User: My target is the ATP synthase epsilon chain from the Patescibacteria group: MSKQLKLKIVTPEKLILEEDVFSVTVPTTEGEITILPDHIPLVSGLASGDIVARNKEGEIPIALVGGFVEVKNNENKETEVAILADFAENVGEITEEMIEKAKQKAEELRKQALNKEVVDYEHFETELERSLTRVKIADKWKNKKYQK

My starting design is a 63-residue minibinder: MNMTPAEAKREVLRLLRRMYRKADAAGKDPNYGIPGVSPAEFARRNRELLRALRRRIRRVAAR

Predicted starting complex, target first:
Amino acid sequence: MSKQLKLKIVTPEKLILEEDVFSVTVPTTEGEITILPDHIPLVSGLASGDIVARNKEGEIPIALVGGFVEVKNNENKETEVAILADFAENVGEITEEMIEKAKQKAEELRKQALNKEVVDYEHFETELERSLTRVKIADKWKNKKYQK
Amino acid sequence: MNMTPAEAKREVLRLLRRMYRKADAAGKDPNYGIPGVSPAEFARRNRELLRALRRRIRRVAAR
Repeated sequence: MSKQLKLKIVTPEKLILEEDVFSVTVPTTEGEITILPDHIPLVSGLASGDIVARNKEGEIPIALVGGFVEVKNNENKETEVAILADFAENVGEITEEMIEKAKQKAEELRKQALNKEVVDYEHFETELERSLTRVKIADKWKNKKYQK
Repeated sequence: MNMTPAEAKREVLRLLRRMYRKADAAGKDPNYGIPGVSPAEFARRNRELLRALRRRIRRVAAR
């Protein structure tokens, strides 16, 4: 019987995923790691990229920007992984319209920078990073099998 | 399970507070760290990321 961990991914707007999974691969700021049941406690920031959870039905890819992960073992010796993200979306929910809008947004933001029209640089960097990450991750997965 | 926007916001704030406390505590543990990064530096980087995330969350919460 394969041991599982309890995974929760939440943003300020909604719950992205809450499932028991065999593993979850996350892009920490210090490198990509795969978290398995009984993983040591961990608290780390996440780089922009994708999170990949794996259950009996396959892989669940999730695009992510601005995240943080906590790994802990609860009183029942179950491993819990909590991921908090500013932006995250299930790749299966990314439509072609969303990809096209993200490409347009990235182009608009680059134009603003080129024309020296950027006022709030932190907001600018955040919006650009979201747009680029959505496009990159959607493209990475477009010809792959995964759970929607 | 579906979560309303209000429920999601509350859960995010709860997790943010918990993760901040754990990141702060981890930086004070001389045995906690990653290769090439001291516990104090790791905690500093994580606190900075959490503060940035808090700013982004506050913008969403203001909507």

How does it sit on the target?

Expert: Two helices lie against the target's strands. On the first, binder Val12, Leu15, Leu16 and Met19 cover a hydrophobic patch formed by target Val10, Phe68, Ala82 and Leu84. Salt bridges flank it, joining binder Glu11 to target Lys8, and binder Arg18 and Lys22 to target Glu70. The second helix rests on target Phe68, Asp86 and Pro12. Every structure and binding effect here is computed, not measured.

User: Predict the consequence of K9E with V12I for target engagement.

Expert: Probably weaker engagement, so the starting design remains the template, the best design so far. Binder Lys9 grazes target Pro12, while binder Val12 fits against target Val10, Thr11, Pro12 and Leu84. Isoleucine may crowd that spot, but the variant has no reliable pose, and the charge reversal could also matter.

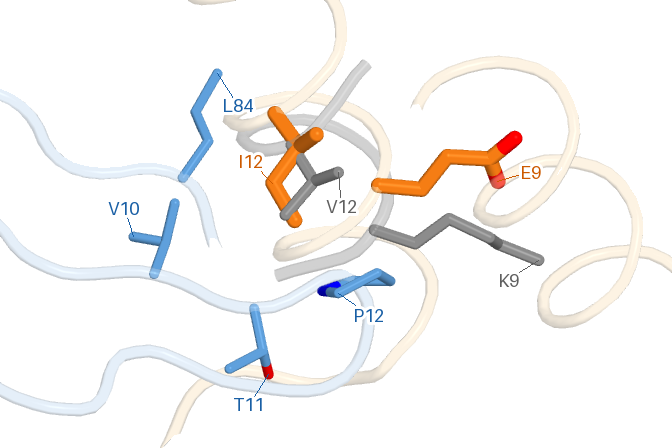
V12I and K9E near target Val10, Thr11, Pro12 and Leu84, with old side chains gray, new ones orange and target residues blue. Throughout, dashed lines are the polar contacts of just the one model drawn; some don't hold up in repeat predictions, and the text doesn't count them.

User: I'm worried K22N might wreck binding. Should I be?

Expert: No, predicted binding is about the same, and the template stays. Binder Lys22 touches target Val43 and forms a salt bridge with target Glu70. Asparagine hydrogen-bonds to that glutamate instead, while binder Tyr32 and Phe42 pick up contact with the valine, which may compensate.

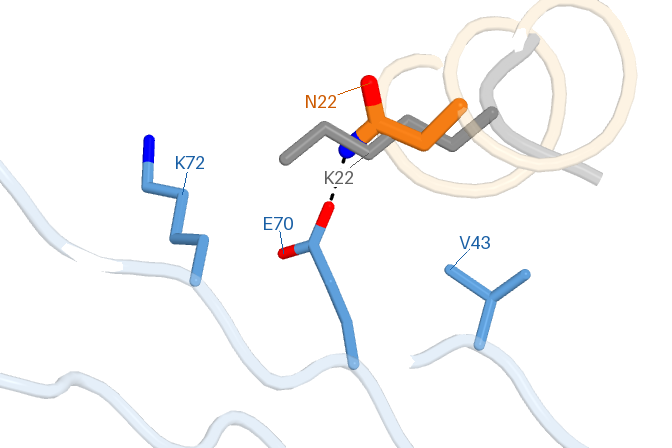
K22N beside target Val43, Glu70 and Lys72.

User: Does E11W strengthen how the binder holds onto the target?

Expert: No, predicted binding gets weaker, so binder Glu11 stays. Tryptophan has no charge to replace the salt bridge with target Lys8. That is a plausible cause, although the variant cannot be placed with confidence.

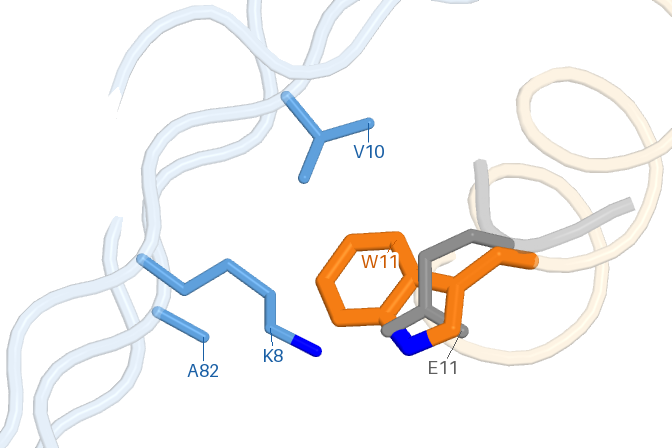
E11W with target Lys8, Val10 and Ala82.

User: Is binding lower or higher after L16M, A52L and I57A?

Expert: Lower, by prediction, and none is kept. Binder Leu16 contacts target Leu84, binder Ile57 contacts target Pro12, and binder Ala52 has no steady partner. Hydrophobic packing may suffer on both helices, but the new pose is uncertain and no single substitution can be blamed.

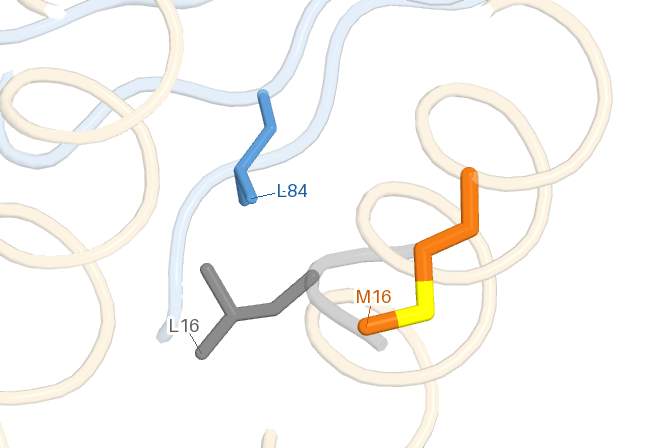
L16M near target Leu84, with the variant laid onto the template's pose.

User: Might the variant with M1S, A26V and A40E be expected to bind more poorly?

Expert: No, modelled binding is similar, and the template is unchanged. Binder Met1 brushes target Leu15 and Glu18, and serine brushes only the leucine. Binder positions 26 and 40 make no lasting target contact before or after, which fits the outcome.

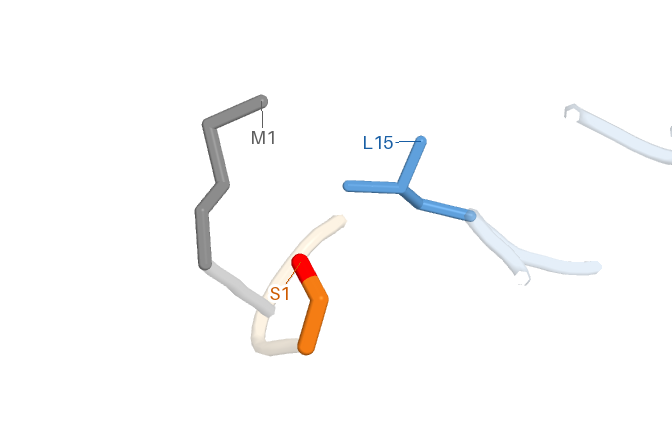
M1S near target Leu15, with the old binder laid onto the new pose.

User: How would binding shift if the binder took on E11V, R18M and I57V?

Expert: It is predicted to weaken, so these are dropped. The first two remove the charges that pair with target Lys8 and Glu70, and the third shortens a side chain resting on target Pro12. Any of these could contribute, and there is no dependable pose to separate them.

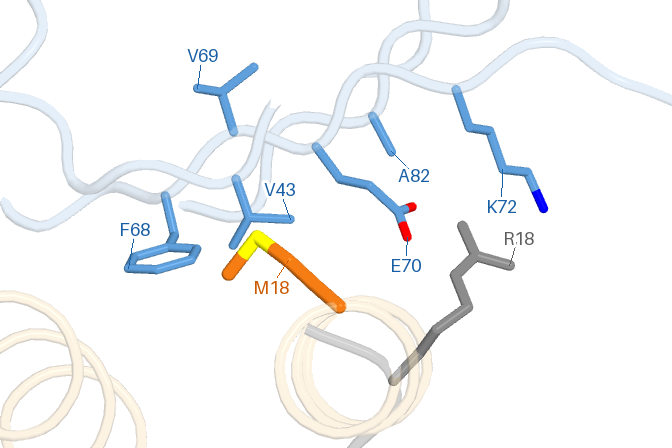
R18M near target Phe68, Glu70 and Lys72, with the variant laid onto the template's pose.

User: Predict what L53Q does to target engagement.

Expert: Weaker engagement is expected, so binder Leu53 stays. From the second helix, it lies against target Leu84 and Asp86. Glutamine's contacts are uncertain, but its polar amide probably suits the neighbouring target leucine less well.

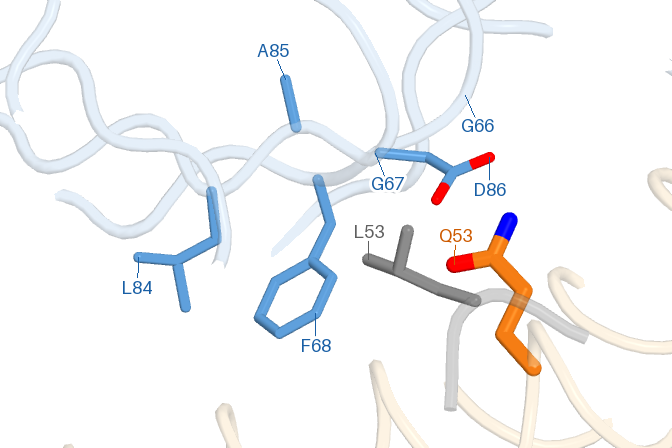
L53Q among target Phe68, Leu84 and Asp86.

User: Should I worry that V12A might wreck binding?

Expert: No, it is predicted to enhance binding greatly, and this variant becomes the template. Where valine touches target Val10, Thr11, Pro12 and Leu84, alanine keeps only the proline. However, binder Lys9 gains a backbone-to-backbone hydrogen bond with target Pro12, binder Leu15 reaches target Val10, and binder Ile57 reaches target Leu84. A smaller side chain seems to let the helix settle closer, consistent with the poorer variant containing V12I.

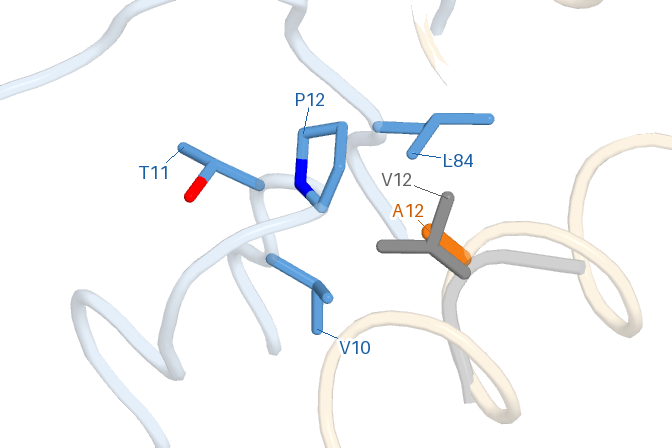
V12A against target Val10, Thr11, Pro12 and Leu84.

User: Do L15H and L50Y strengthen the binder's hold?

Expert: No, computed binding gets far weaker, and neither is kept. Binder Leu15 rests on target Val10, and binder Leu50 on target Phe68. Both replacements bring rigid rings with polar groups to hydrophobic surfaces. That may be the cost, but the variant has no trustworthy pose.

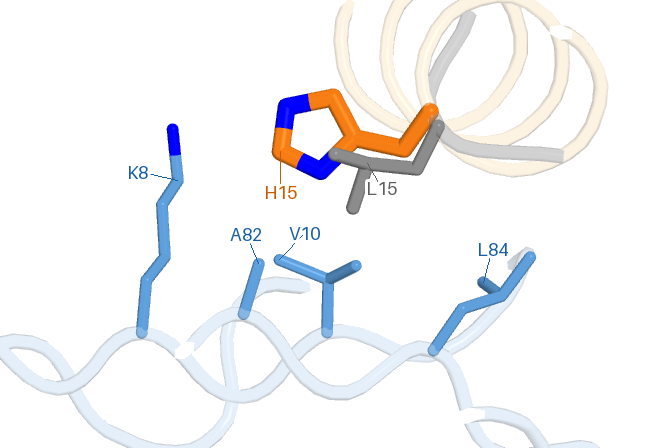
L15H with target Lys8, Val10, Ala82 and Leu84.

User: Is binding lower or higher after M1S with L15F?

Expert: Much higher in the predictions, and both enter the template. Binder Leu15 contacts target Val10, whereas phenylalanine spreads across target Lys8, Val10, Ala82, Ile83 and Leu84. Binder Ser1 also sits more firmly against target Leu15 than methionine does. Nearby, binder Leu16 gains target Phe68, binder Met19 trades target Ala82 and Leu84 for Val43, and binder Tyr32 loses a hydrogen bond. The ring's broad coverage is a tempting explanation, but this variant isolates neither substitution.

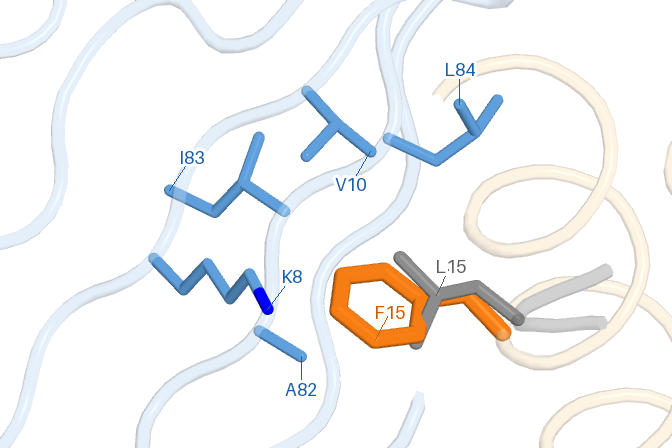
L15F over target Lys8, Val10, Ala82, Ile83 and Leu84.

User: Might the variant with K22R and A26L bind more poorly?

Expert: Yes, far poorer binding is expected, so the template stands. Binder Arg22 keeps the salt bridge to target Glu70, loses lysine's contact with target Val43 and hydrogen-bonds to the backbone of target Val71. Binder Leu26 reaches target Leu42 and Val43, which alanine does not. Elsewhere some contacts form, but binder Leu16, Met19 and Arg45 lose their packing with target Phe68, Val69 and Glu30, respectively. The gains at the edge may come at the centre's expense.

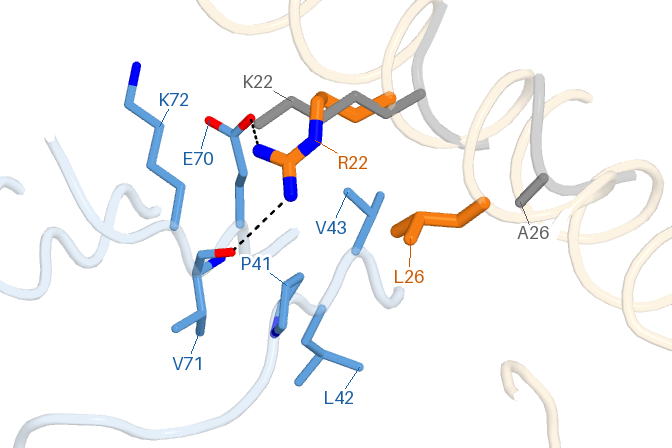
K22R and A26L near target Leu42, Val43, Glu70 and Val71.

User: How would binding shift with F15A and A62R?

Expert: It is predicted to stay about level, and the template is retained. Alanine gives up all of binder Phe15's contacts, from target Lys8 to Leu84, and binder position 62 has no steady partner either way. The contacts do not explain this tolerance, which cautions against treating the ring as essential.

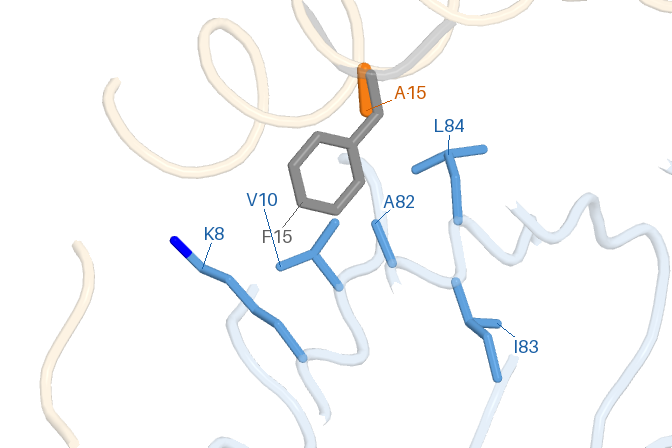
F15A with target Lys8, Val10, Ala82, Ile83 and Leu84.

User: Do A8Y, F15W and L16Y strengthen the hold on the target?

Expert: No, modelled binding gets much weaker, and all are dropped. Binder Tyr8 adds target Leu15 to alanine's contacts with target Glu13 and Lys14, and binder Tyr16 retains target Phe68 and Leu84. But binder Trp15 keeps only target Ala82 and Leu84, and binder Glu11 loses its salt bridge to target Lys8. Together, the larger side chains may prop the first helix away from the strands.

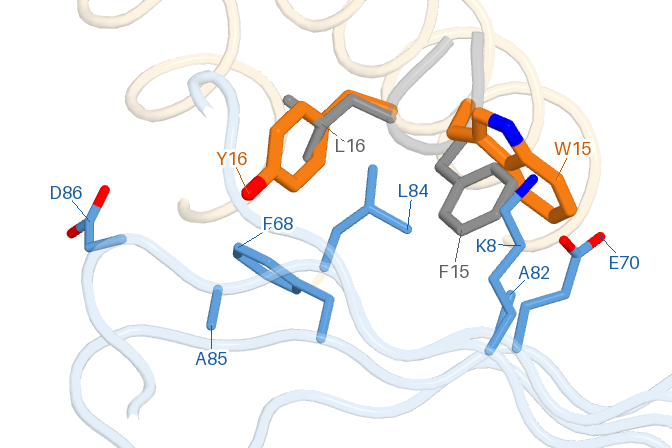
F15W and L16Y near target Lys8, Phe68, Ala82 and Leu84.

User: Is binding lower or higher after K22R, A26L and R63L?

Expert: Higher, as computed, and all three join the template. At the binder's end, Leu63 exchanges arginine's salt bridges with target Glu13 and Asp86 for contact with target Pro12. Binder Arg22 preserves lysine's contacts with target Val43 and Glu70, though it lies near the like-charged target Lys72. Binder Leu26 newly meets target Pro41, and binder Ala23 gains target Val43. Only R63L separates this from the much poorer K22R and A26L variant, so it makes the difference in this setting, perhaps by favoring another seating of the helices.

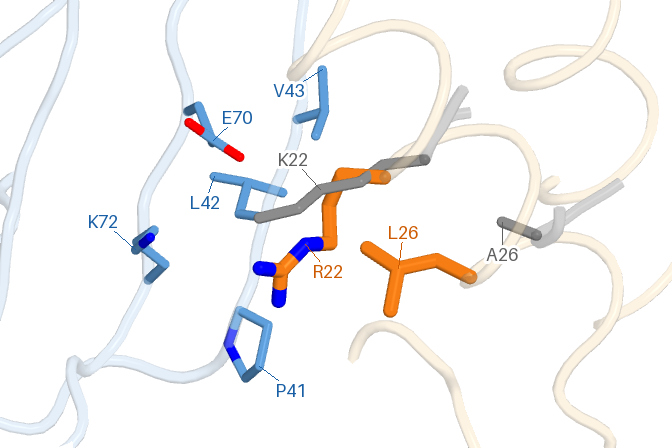
K22R and A26L near target Pro41, Val43, Glu70 and Lys72.

User: Might the E11F variant be expected to bind more poorly?

Expert: Yes, much poorer binding is expected, so binder Glu11 stays. Phenylalanine touches target Val10 but gives up the salt bridge with target Lys8. Binder Arg18 and Met19 also lose packing against target Glu70 and Val43, respectively. As with the tryptophan and valine variants, a hydrophobic side chain seems a poor exchange for this charge.

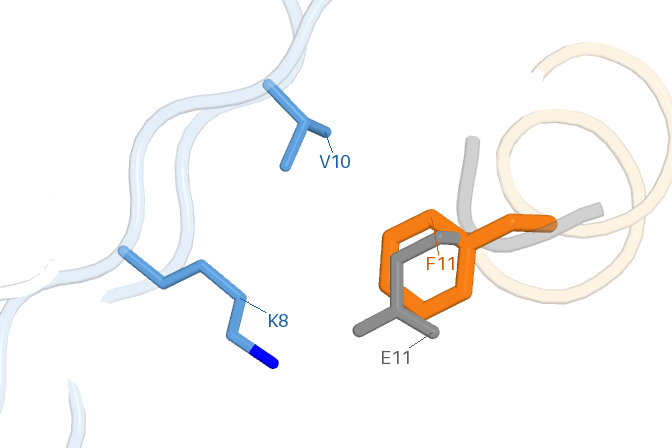
E11F beside target Lys8 and Val10.

User: How would binding shift if the binder took on F15Y?

Expert: Little shift is predicted, so the template keeps Phe15. Tyrosine still covers target Lys8, Val10 and Ala82, but loses target Ile83 and Leu84, and some packing elsewhere lapses. Those contacts appear dispensable, in line with the variant containing F15A.

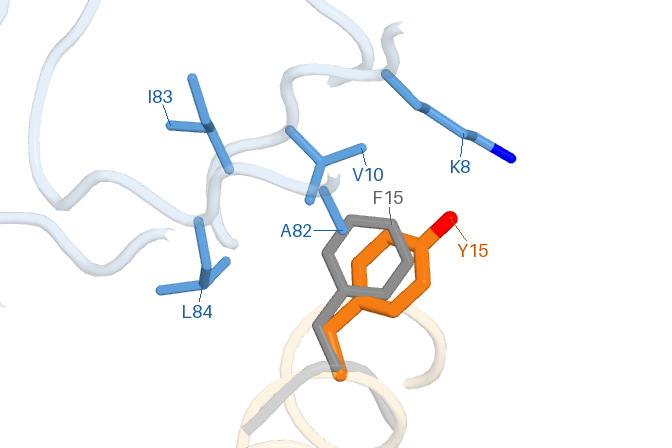
F15Y over target Lys8, Val10, Ala82, Ile83 and Leu84.

User: Which design comes out best overall?

Expert: The one carrying M1S, V12A, L15F, K22R, A26L and R63L, which has a confidently modelled interface and is predicted to bind far better than the start: SNMTPAEAKREALRFLRRMYRRADALGKDPNYGIPGVSPAEFARRNRELLRALRRRIRRVAAL

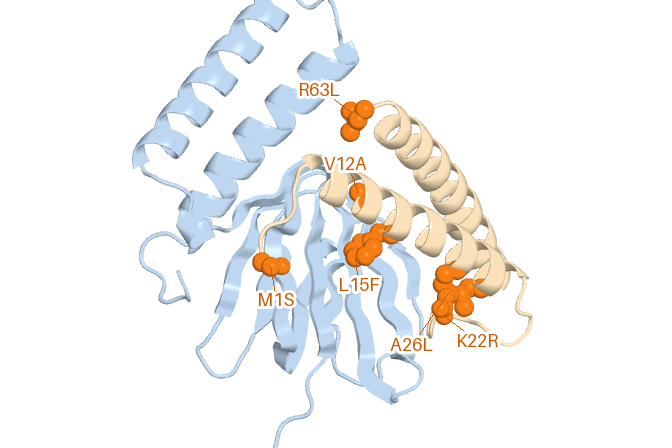
The final complex, with the target pale blue, the binder pale orange and side chains that differ from the start as orange spheres.

User: What does this target want from a binder?

Expert: The predictions favor a first helix lying close against the strands. The clearest lesson is a small side chain, alanine, at binder position 12, beside target Pro12. Around it, binder Phe15, Leu16 and Met19 cover the hydrophobic patch of target Val10, Phe68, Ala82 and Leu84, though position 15 also tolerates tyrosine and, alongside A62R, alanine.

At the edges, they favor glutamate at binder position 11 facing target Lys8, and partners for target Glu70: binder Arg18, plus a basic or hydrogen-bonding residue at 22. On the second helix, binder Leu49 and Leu53 cover target Phe68, while binder Arg56 pairs with target Asp86. Binder Arg22 and Leu26 are favored as a pair only with binder Leu63, which rests on target Pro12.

The things to avoid in the binder are branched side chains at 12, hydrophobic replacements at 11, glutamine at 53, histidine at 15 combined with tyrosine at 50, and several enlarged aromatic side chains along the first helix at once.